# Antibody Fv design against a DUF1294 domain-containing protein

The target is a DUF1294 domain-containing protein from Betaproteobacteria.

Target sequence: MGACSLFFAILTLAALTGKLPWPMIWLYAAASLITFVTYRIDKSAARQGSRRTPENTLHLLALMGGWPGALIAQQHLRHKSAKTSFQLVFRATVLLNCGALGLLSTQAGALRSMLATL

Starting Fv, numbered sequentially along each chain: VH: EVQLQQSGPGLVKPSQTLSLTCAISGDSITNDDYYWNWIRQSPSRGLEWLGRTFYDDEWDNDYAVSVKSRITINPDTSKNQFSLQLNSVTPEDTAVYYCARVNDESGFGPGYLYVDVWGQGTMVTVSS VL: QAVVTQPASVSGSPGQSITISCTGTSSDVGRSDYFSWYQQHPGKAPKLIIYEDSKRPSGISYRFSGSKSGNTASLTISGLQAEDEANYYCSSDYGRISFGGGTKVTVL

Backbone model:
């Protein structure tokens, strides 16, 4: 919960300082909601005899920006948080997503500098 | 090598509770790659899935609709076992009962369930 | 309810190949199920012989092969032997495991 609040606070600060587009916050929020709902559906599928969601689908959603929703779902729904192999891949998706976000932030600044010299 | 060893009485009177136990060797009951199942076989019904227990940060169950009001499957992590209780039995519950380990498909793509380990089977007759 | 349908019996002579068909559910458009096959000799527990449509577990003879086309799975037993006389069950996966009615294989 605290890590997700801090992440969105950092996104808001980056948007206020012009380092990220404002829609990026909405993309992360939407992806997080979709990811949380997907985790909930997967948790209930085994109880209801429905088809489970593949782990790679859950990881793809996290990679695309849904990892805050995934983190909340793992703790609140008590789903996959104790599975070490899942957690290793999940942490890799978080690192890759945050790395890409950081690169995007620096490139937005570089692009703005380049436009100013024209 | 994973083995499932069953125990329990083979004769139960009508209206009583059928109780069987399955001991797991070579694996842990908390292995969340698998479901722990009970399946029965009779001449009239063939192979019939009854239910499962499984661990995902907590214990959960899923039971077949036909027996849901009468069935309980309990894990026992300290003994690495799981049990079947079927209440209010009738002669139509006469069958060979198997415990089974079923692969949990959620880890590897579109789901596939299959039984990779069977118990030896316990013939249970319900008769007065 | 039968989710999968298989013939009641199939027979063949020693050394021949036989095929058992298993047809899945009646309804879901675009759905692709995996099938598994089990062999059961009288008085014994079933044994997994094919999973994921065509894979053999360790210790299963390559005389047993599986395939799938559309919603129909097939188990082929090549070089039929007397010990292959048993009941064979297919199963499809749809959130819960479900078994066919079984096929008795008779070796003539």
């Amino acid at each position: 919960m605290g890590a997700c609040s801090l992440f969105f606070a950092i996104l808001t600060l980056a948007a206020l300082t012009g380092k990220l587009p404002w829609p990026m916050i909405w993309l992360y929020a939407a992806a997080s909601l979709i990811t949380f709902v997907t985790y909930r559906i997967d948790k209930s599928a085994a109880r209801q005899g429905s088809r489970r969601t593949p782990e790679n689908t859950l990881h793809l959603l996290a990679l695309m920006g849904g990892w805050p929703g995934a983190l909340i779902a793992q703790q609140h729904l008590r789903h996959k948080s104790a599975k070490t192999s899942f957690q290793l891949v999940f942490r890799a998706t978080v690192l890759l997503n945050c790395g890409a976000l950081g690169l995007l932030s620096t490139q937005a600044g570089a692009l703005r500098s380049m436009l100013a010299t024209l | 090598e994973v083995q499932l060893q069953q125990s329990g009485p083979g004769l139960v009177k009508p209206s009583q509770t059928l109780s069987l136990t399955c001991a797991i060797s070579g694996d842990s009951i908390t292995n969340d790659d698998y479901y722990w199942n009970w399946i029965r076989q009779s001449p009239s019904r063939g192979l019939e899935w009854l239910g499962r227990t499984f661990y995902d940060d907590e214990w959960d169950n899923d039971y077949a609709v036909s027996v849901k009001s009468r069935i309980t499957i309990n894990p026992d992590t300290s003994k690495n076992q799981f049990s079947l209780q079927l209440n209010s039995v009738t002669p139509e519950d006469t069958a060979v009962y198997y415990c089974a380990r079923v692969n949990d498909e959620s880890g590897f793509g579109p789901g596939y369930l299959y039984v990779d380990v069977w118990g030896q089977g316990t013939m249970v007759t319900v008769s007065s | 309810q039968a989710v999968v349908t298989q013939p009641a019996s199939v027979s063949g002579s020693p050394g021949q190949s036989i095929t058992i068909s298993c047809t899945g559910t009646s309804s879901d458009v675009g759905r692709s199920d995996y099938f598994s096959w089990y062999q059961q000799h009288p008085g014994k527990a079933p044994k997994l012989i094919i999973y994921e449509d065509s894979k053999r577990p360790s210790g299963i003879s390559y005389r047993f092969s599986g395939s799938k086309s559309g919603n129909t799975a097939s188990l082929t037993i090549s070089g039929l032997q007397a010990e292959d006389e048993a009941n064979y069950y297919c199963s499809s996966d749809y959130g819960r495991i479900s078994f066919g009615g079984g096929t008795k294989v008779t070796v003539l």

All structures and outcomes here are unverified predictions from a structural model, not measurements.

## 1. Heavy Gly107Pro

The binder is modified through heavy Gly107Pro, and its predicted affinity falls sharply. This CDR-H3 glycine only grazes target Glu55, and the variant cannot be placed reliably on the target. Proline restricts the backbone and lacks an amide hydrogen, so it may disturb the backbone hydrogen bond between neighboring heavy Ser106 and Glu55. Gly107 stays.

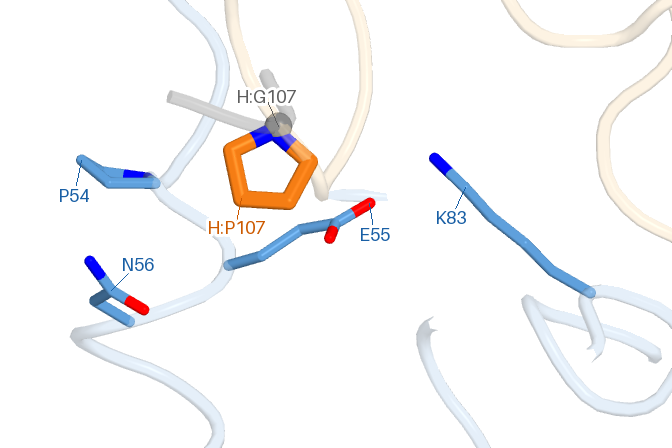
Heavy Gly107Pro laid onto the parent pose near target Pro54, Glu55, Asn56 and Lys83, with the old side chain gray, the new one orange and target residues blue. These views use one predicted model apiece and draw its polar contacts as dashes; the text follows the consensus of the predictions, so the two can differ.

## 2. Heavy Glu105Asp

Here heavy Glu105Asp keeps predicted binding about steady. The CDR-H3 glutamate brushes target Arg52, while the shorter aspartate makes no lasting contact, suggesting that the original touch contributes little. The parent sequence is kept.

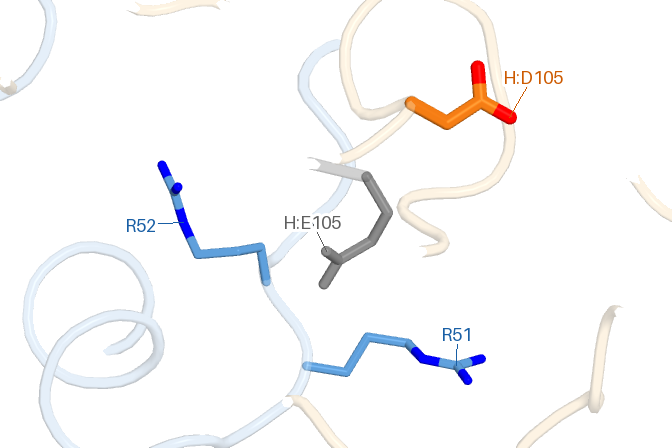
Heavy Glu105Asp with target Arg51 and Arg52.

## 3. Heavy Asp32Leu and Pro110Leu

The binder bearing heavy Asp32Leu and Pro110Leu is expected to stick less well than the parent sequence. Asp32 in CDR-H1 rests against target Lys83, and Pro110 in CDR-H3 skims target Arg51 and Pro54. The variant's pose is uncertain. Losing an acid beside a lysine or loosening a proline-shaped loop could each be responsible, and neither mutation is kept.

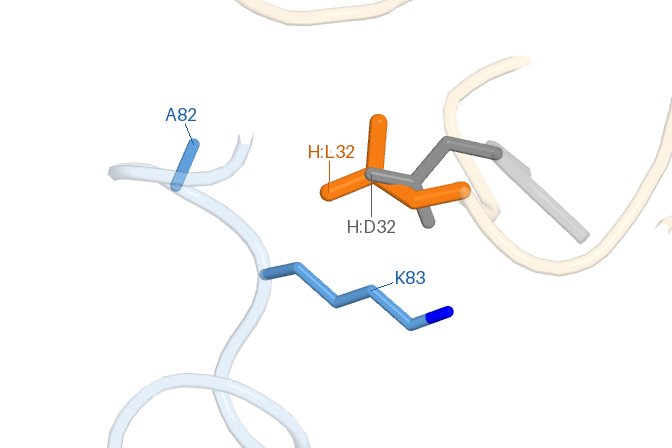
Heavy Asp32Leu with target Ala82 and Lys83.

## 4. Heavy Asp33Glu and Asp60Asn

With heavy Asp33Glu and Asp60Asn, predicted affinity is diminished versus the parent sequence. Asp33 in CDR-H1 forms a salt bridge with target Lys83, and Asp60 in CDR-H2 forms one with target Arg47. Both bridges disappear: Glu33 only grazes target Lys80, and neutral Asn60 hardly reaches Arg47.

The binder shifts, pairing heavy Asp56 with Arg47 and heavy Asp57 with target Lys43, but heavy Phe54 no longer lies against target Ala46. The new charge pairs apparently fail to compensate, and both mutations are dropped.

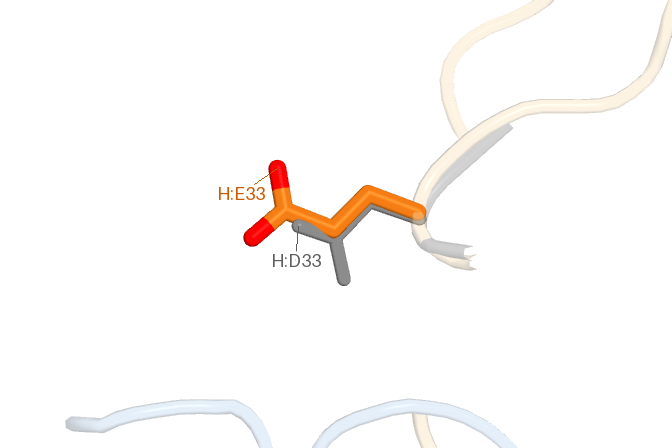
Heavy Asp33Glu with the old binder laid onto the new pose and no target residue close enough to draw.

## 5. Light Ser32Tyr and Tyr34Val

Light Ser32Tyr and Tyr34Val leave the modelled hold on the target tighter. Neither CDR-L1 position has a stable contact beforehand. Afterwards Tyr32 still has none, and Val34 just brushes target Arg51. These contacts do not explain the gain, and neither mutation can be credited alone. Both enter the parent sequence.

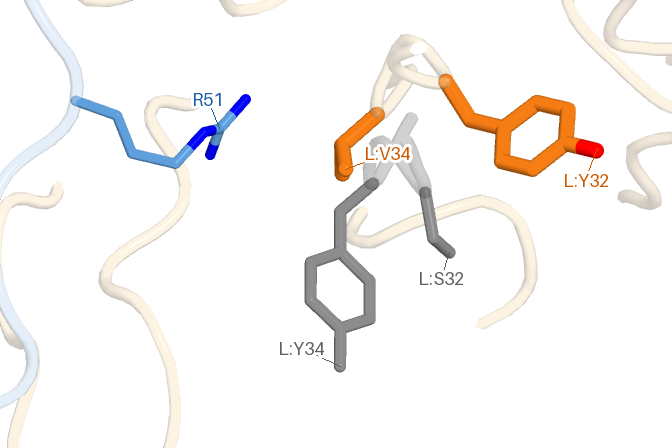
Light Ser32Tyr and Tyr34Val with target Arg51.

## 6. Heavy Asp60Gln

The heavy Asp60Gln variant is predicted to bind far worse. Asp60 lies against Arg47, in a target helix, and forms a salt bridge with it. With the longer, uncharged glutamine, no dependable pose emerges. A short acid probably suits this basic patch better, so Asp60 stays.

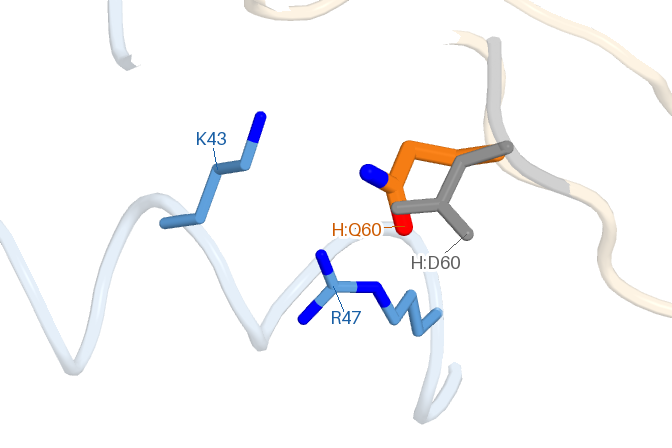
Heavy Asp60Gln laid onto the parent pose near target Lys43 and Arg47.

## 7. Light Asp93Thr

The binder is altered through light Asp93Thr, and its computed affinity falls. In the current parent sequence, this CDR-L3 aspartate holds target Arg51 with a salt bridge and a backbone hydrogen bond. Threonine keeps neither. Light Tyr94 settles against Arg51 while heavy Tyr112 loses its contact there, and this exchange seems not to replace the charge pair. Asp93 stays.

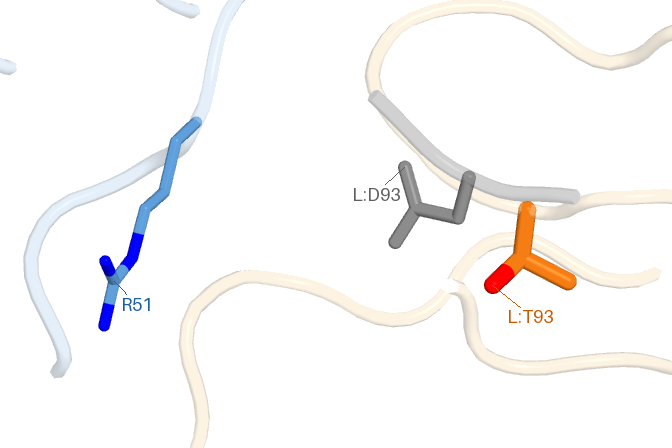
Light Asp93Thr with target Arg51.

## 8. Heavy Asp57Asn and light Arg31Gly

Here heavy Asp57Asn and light Arg31Gly greatly lower predicted binding. Asp57 in CDR-H2 nestles into a target loop, hydrogen bonding to the backbone of His79, Lys80, Ser81 and Ala82 and to the Ser81 side chain. Arg31 in CDR-L1 has no persistent contact.

The variant has no trustworthy pose. Asparagine swaps a charged, hydrogen-bond-accepting oxygen for a donor group, making it the likelier cause, though the pair cannot show this. Neither mutation is kept.

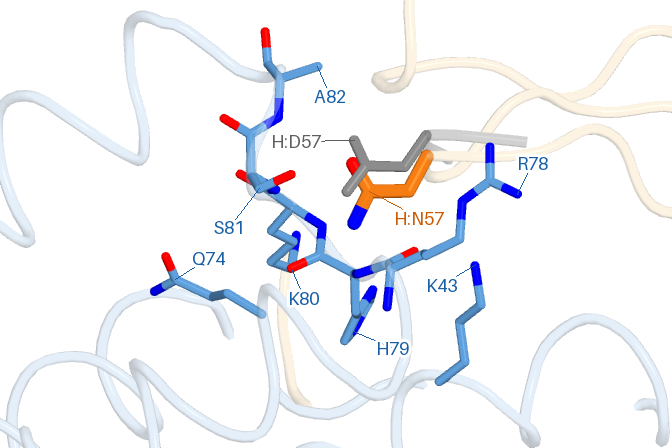
Heavy Asp57Asn laid onto the parent pose near target Lys43, Gln74 and the Arg78 to Ala82 loop.

## 9. Heavy Asp57Gly

The binder bearing heavy Asp57Gly is expected to stick less well than the parent sequence. Without a side chain, the hydrogen-bond network shrinks to faint contact with target Arg78 and Ser81. Heavy Glu58 also loses its salt bridge to Arg78, and heavy Ser106 its backbone bond to target Glu55. The carboxylate thus appears to steady more than its own site, and it is retained.

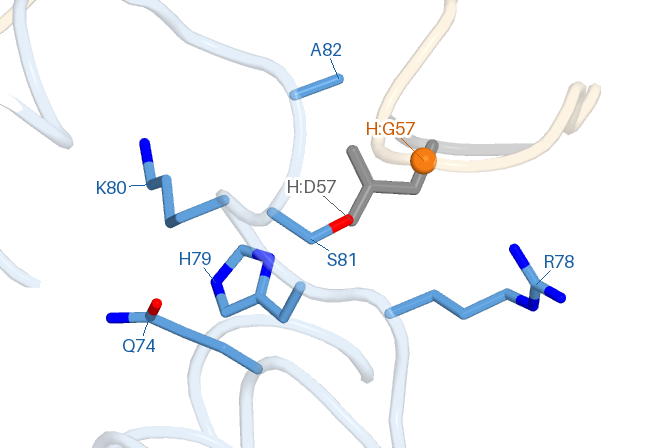
Heavy Asp57Gly with target Gln74 and the Arg78 to Ala82 loop.

## 10. Heavy Tyr35Ile and Phe54Gln

With heavy Tyr35Ile and Phe54Gln, predicted affinity is greatly diminished. Tyr35 in CDR-H1 and Phe54 in CDR-H2 both lie against target Ala46. Ile35 loses contact, and Gln54 only skims Ala46 and target Arg52. Heavy Asp60 gains a salt bridge to target Lys43, but heavy Asp57 loses bonds to its target loop. Broad rings probably cover the small alanine better than these replacements, and both aromatics stay.

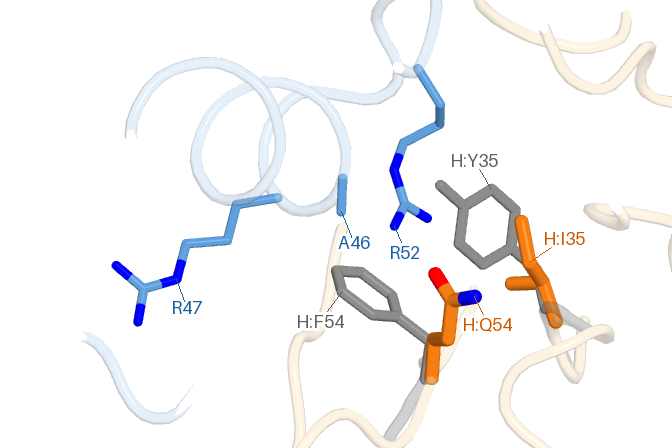
Heavy Tyr35Ile and Phe54Gln with target Ala46, Arg47 and Arg52.

## 11. Heavy Phe54Met

Heavy Phe54Met leaves the modelled hold on the target looser. Methionine gives up the contact with target Ala46 and merely brushes target Arg52. Heavy Asp60 again gains a bridge to target Lys43, while heavy Asp57 and Ser106 lose hydrogen bonds. Since methionine is also hydrophobic, the flat, rigid shape of the ring seems to matter. Phe54 stays.

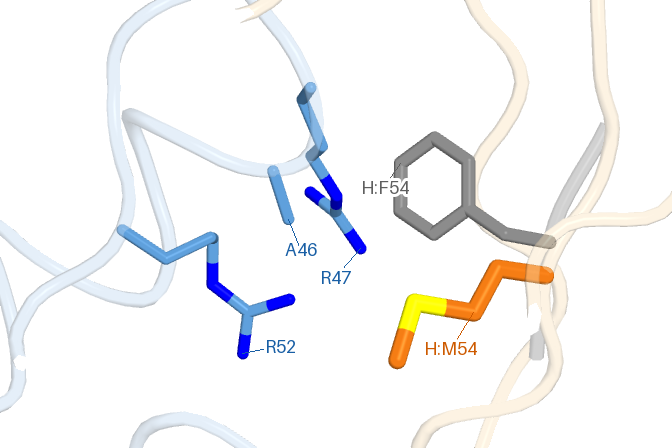
Heavy Phe54Met with target Ala46, Arg47 and Arg52.

## 12. Heavy Asp57Ala

The heavy Asp57Ala variant is predicted to bind worse. A methyl group cannot accept hydrogen bonds from the target's His79 to Ala82 loop, and Ala57 makes no lasting contact. The binder shifts, separating heavy Ser106 from target Glu55 and heavy Tyr112 from target Arg51. As with glycine, an anchor appears to be lost, and Asp57 stays.

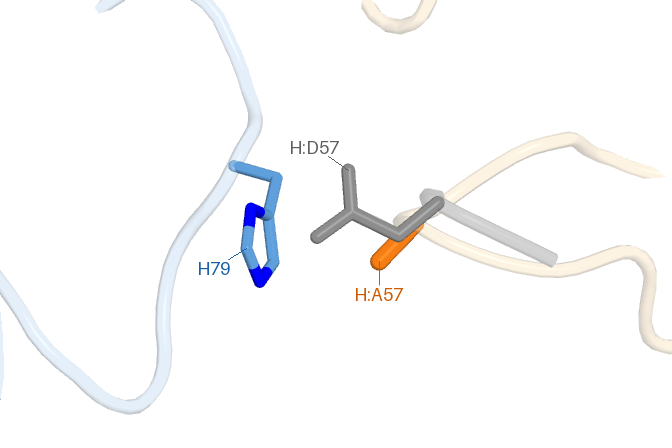
Heavy Asp57Ala near target His79, with the old binder laid onto the new pose.

## 13. Heavy Asp60Asn and light Asp93Lys

The binder is modified through heavy Asp60Asn and light Asp93Lys, and its predicted affinity falls steeply. The two aspartates pair with target Arg47 and Arg51, respectively, and the variant finds no convincing pose. One acid becomes neutral and the other becomes a base that would likely repel Arg51. Their separate shares are unknown, and both mutations are dropped.

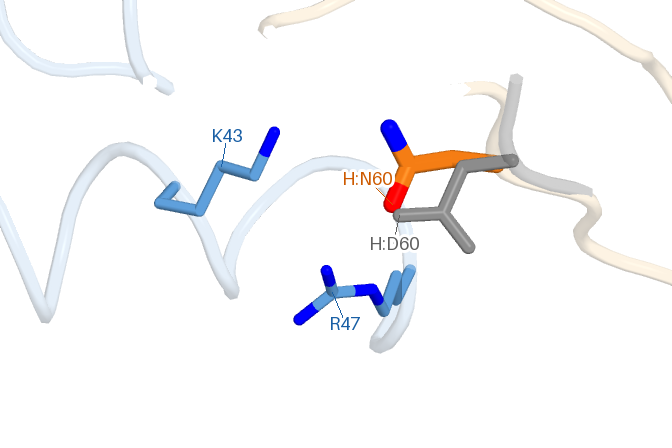
Heavy Asp60Asn laid onto the parent pose near target Lys43 and Arg47.

## 14. Heavy Glu105Tyr

Here heavy Glu105Tyr raises predicted binding by a large margin. Neither side chain has a stable target contact, but the surroundings change. Heavy Ser106 comes to rest against target Arg52, heavy Tyr35 bonds to the backbone of target Ala46, and heavy Arg52 moves its hydrogen bond from that backbone to that of target Arg47. Heavy Asp60 loses its salt bridge to Arg47, and light Arg96 leaves target Gly49.

Because aspartate at position 105 made little difference, the bulky neutral ring may help indirectly by shaping CDR-H3. Tyr105 enters the parent sequence.

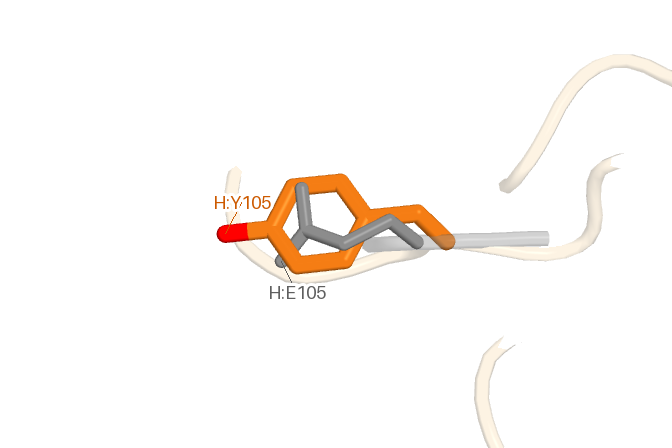
Heavy Glu105Tyr, with no target residue close enough to draw.

## 15. Light Tyr94Val

The binder bearing light Tyr94Val is expected to stick far less well than the parent sequence. This CDR-L3 tyrosine has no steady contact, whereas valine lightly touches target Gly49, Ser50 and Arg51. The heavy Asp60 bridge to target Arg47 returns, but heavy Arg52, Asp57 and Ser106 all lose contacts. The ring may support the arrangement of the binder's loops, and it is retained.

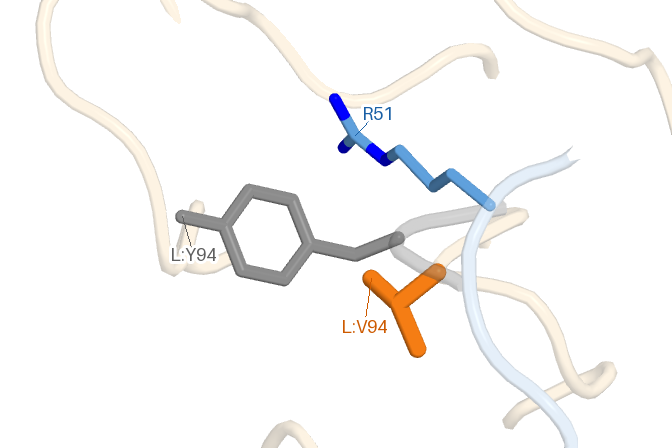
Light Tyr94Val near target Arg51, with the old binder laid onto the new pose.

## 16. Light Arg31Gly

With light Arg31Gly, predicted affinity is about the same as that of the parent sequence. Neither residue contacts the target steadily, and Arg31 is kept. Although the parent sequence has since changed, this result points to heavy Asp57Asn as the main cause of the loss in variant 8.

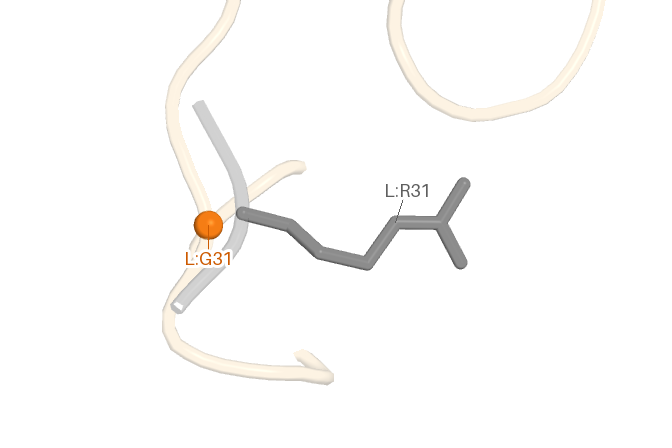
Light Arg31Gly, with no target residue close enough to draw.

## Final design and target preferences

The best design is variant 14, carrying light Ser32Tyr, light Tyr34Val and heavy Glu105Tyr. It is predicted to bind far better than the starting Fv, with moderate confidence in the interface.

Final sequence: VH: EVQLQQSGPGLVKPSQTLSLTCAISGDSITNDDYYWNWIRQSPSRGLEWLGRTFYDDEWDNDYAVSVKSRITINPDTSKNQFSLQLNSVTPEDTAVYYCARVNDYSGFGPGYLYVDVWGQGTMVTVSS VL: QAVVTQPASVSGSPGQSITISCTGTSSDVGRYDVFSWYQQHPGKAPKLIIYEDSKRPSGISYRFSGSKSGNTASLTISGLQAEDEANYYCSSDYGRISFGGGTKVTVL

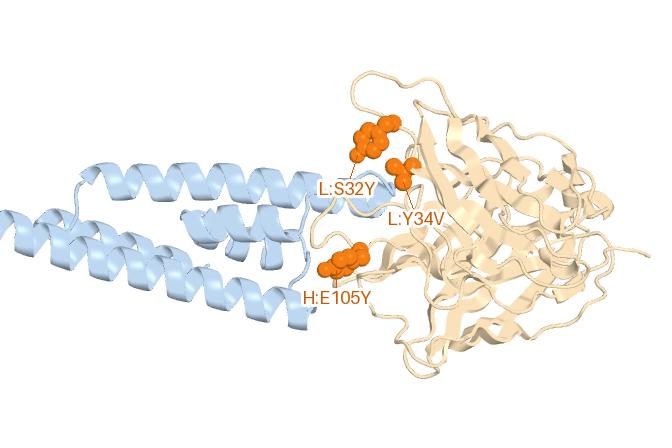
The final complex, with the target pale blue, the binder pale orange and side chains that differ from the start as orange spheres.

The predictions favor an acidic CDR-H2 against this basic surface. Heavy Asp57 grips the backbone of the target's Arg78 to Ala82 loop, flanked by heavy Asp56 and Glu58, which pair with target Lys43 and, for Glu58, Arg47 and Arg78. Aspartate is also preferred at heavy 60, although its salt bridge is absent from the final model, and at light 93, facing target Arg51. Heavy Asp33 and Asp104 pair with target Lys83 and Arg52.

Aromatic rings are favored at heavy 54, and probably heavy 35, beside target Ala46. Tyrosines at heavy 105 and light 94 appear to help without steady contact, while light Tyr32 lies against Arg51 in the final model. Glycine suits heavy 107, whose backbone now bonds to target Glu55 and Asn56.

The predictions argue against proline at heavy 107, neutralizing or reversing the aspartates at heavy 57, heavy 60 and light 93, and trading these aromatic rings for smaller or more flexible side chains.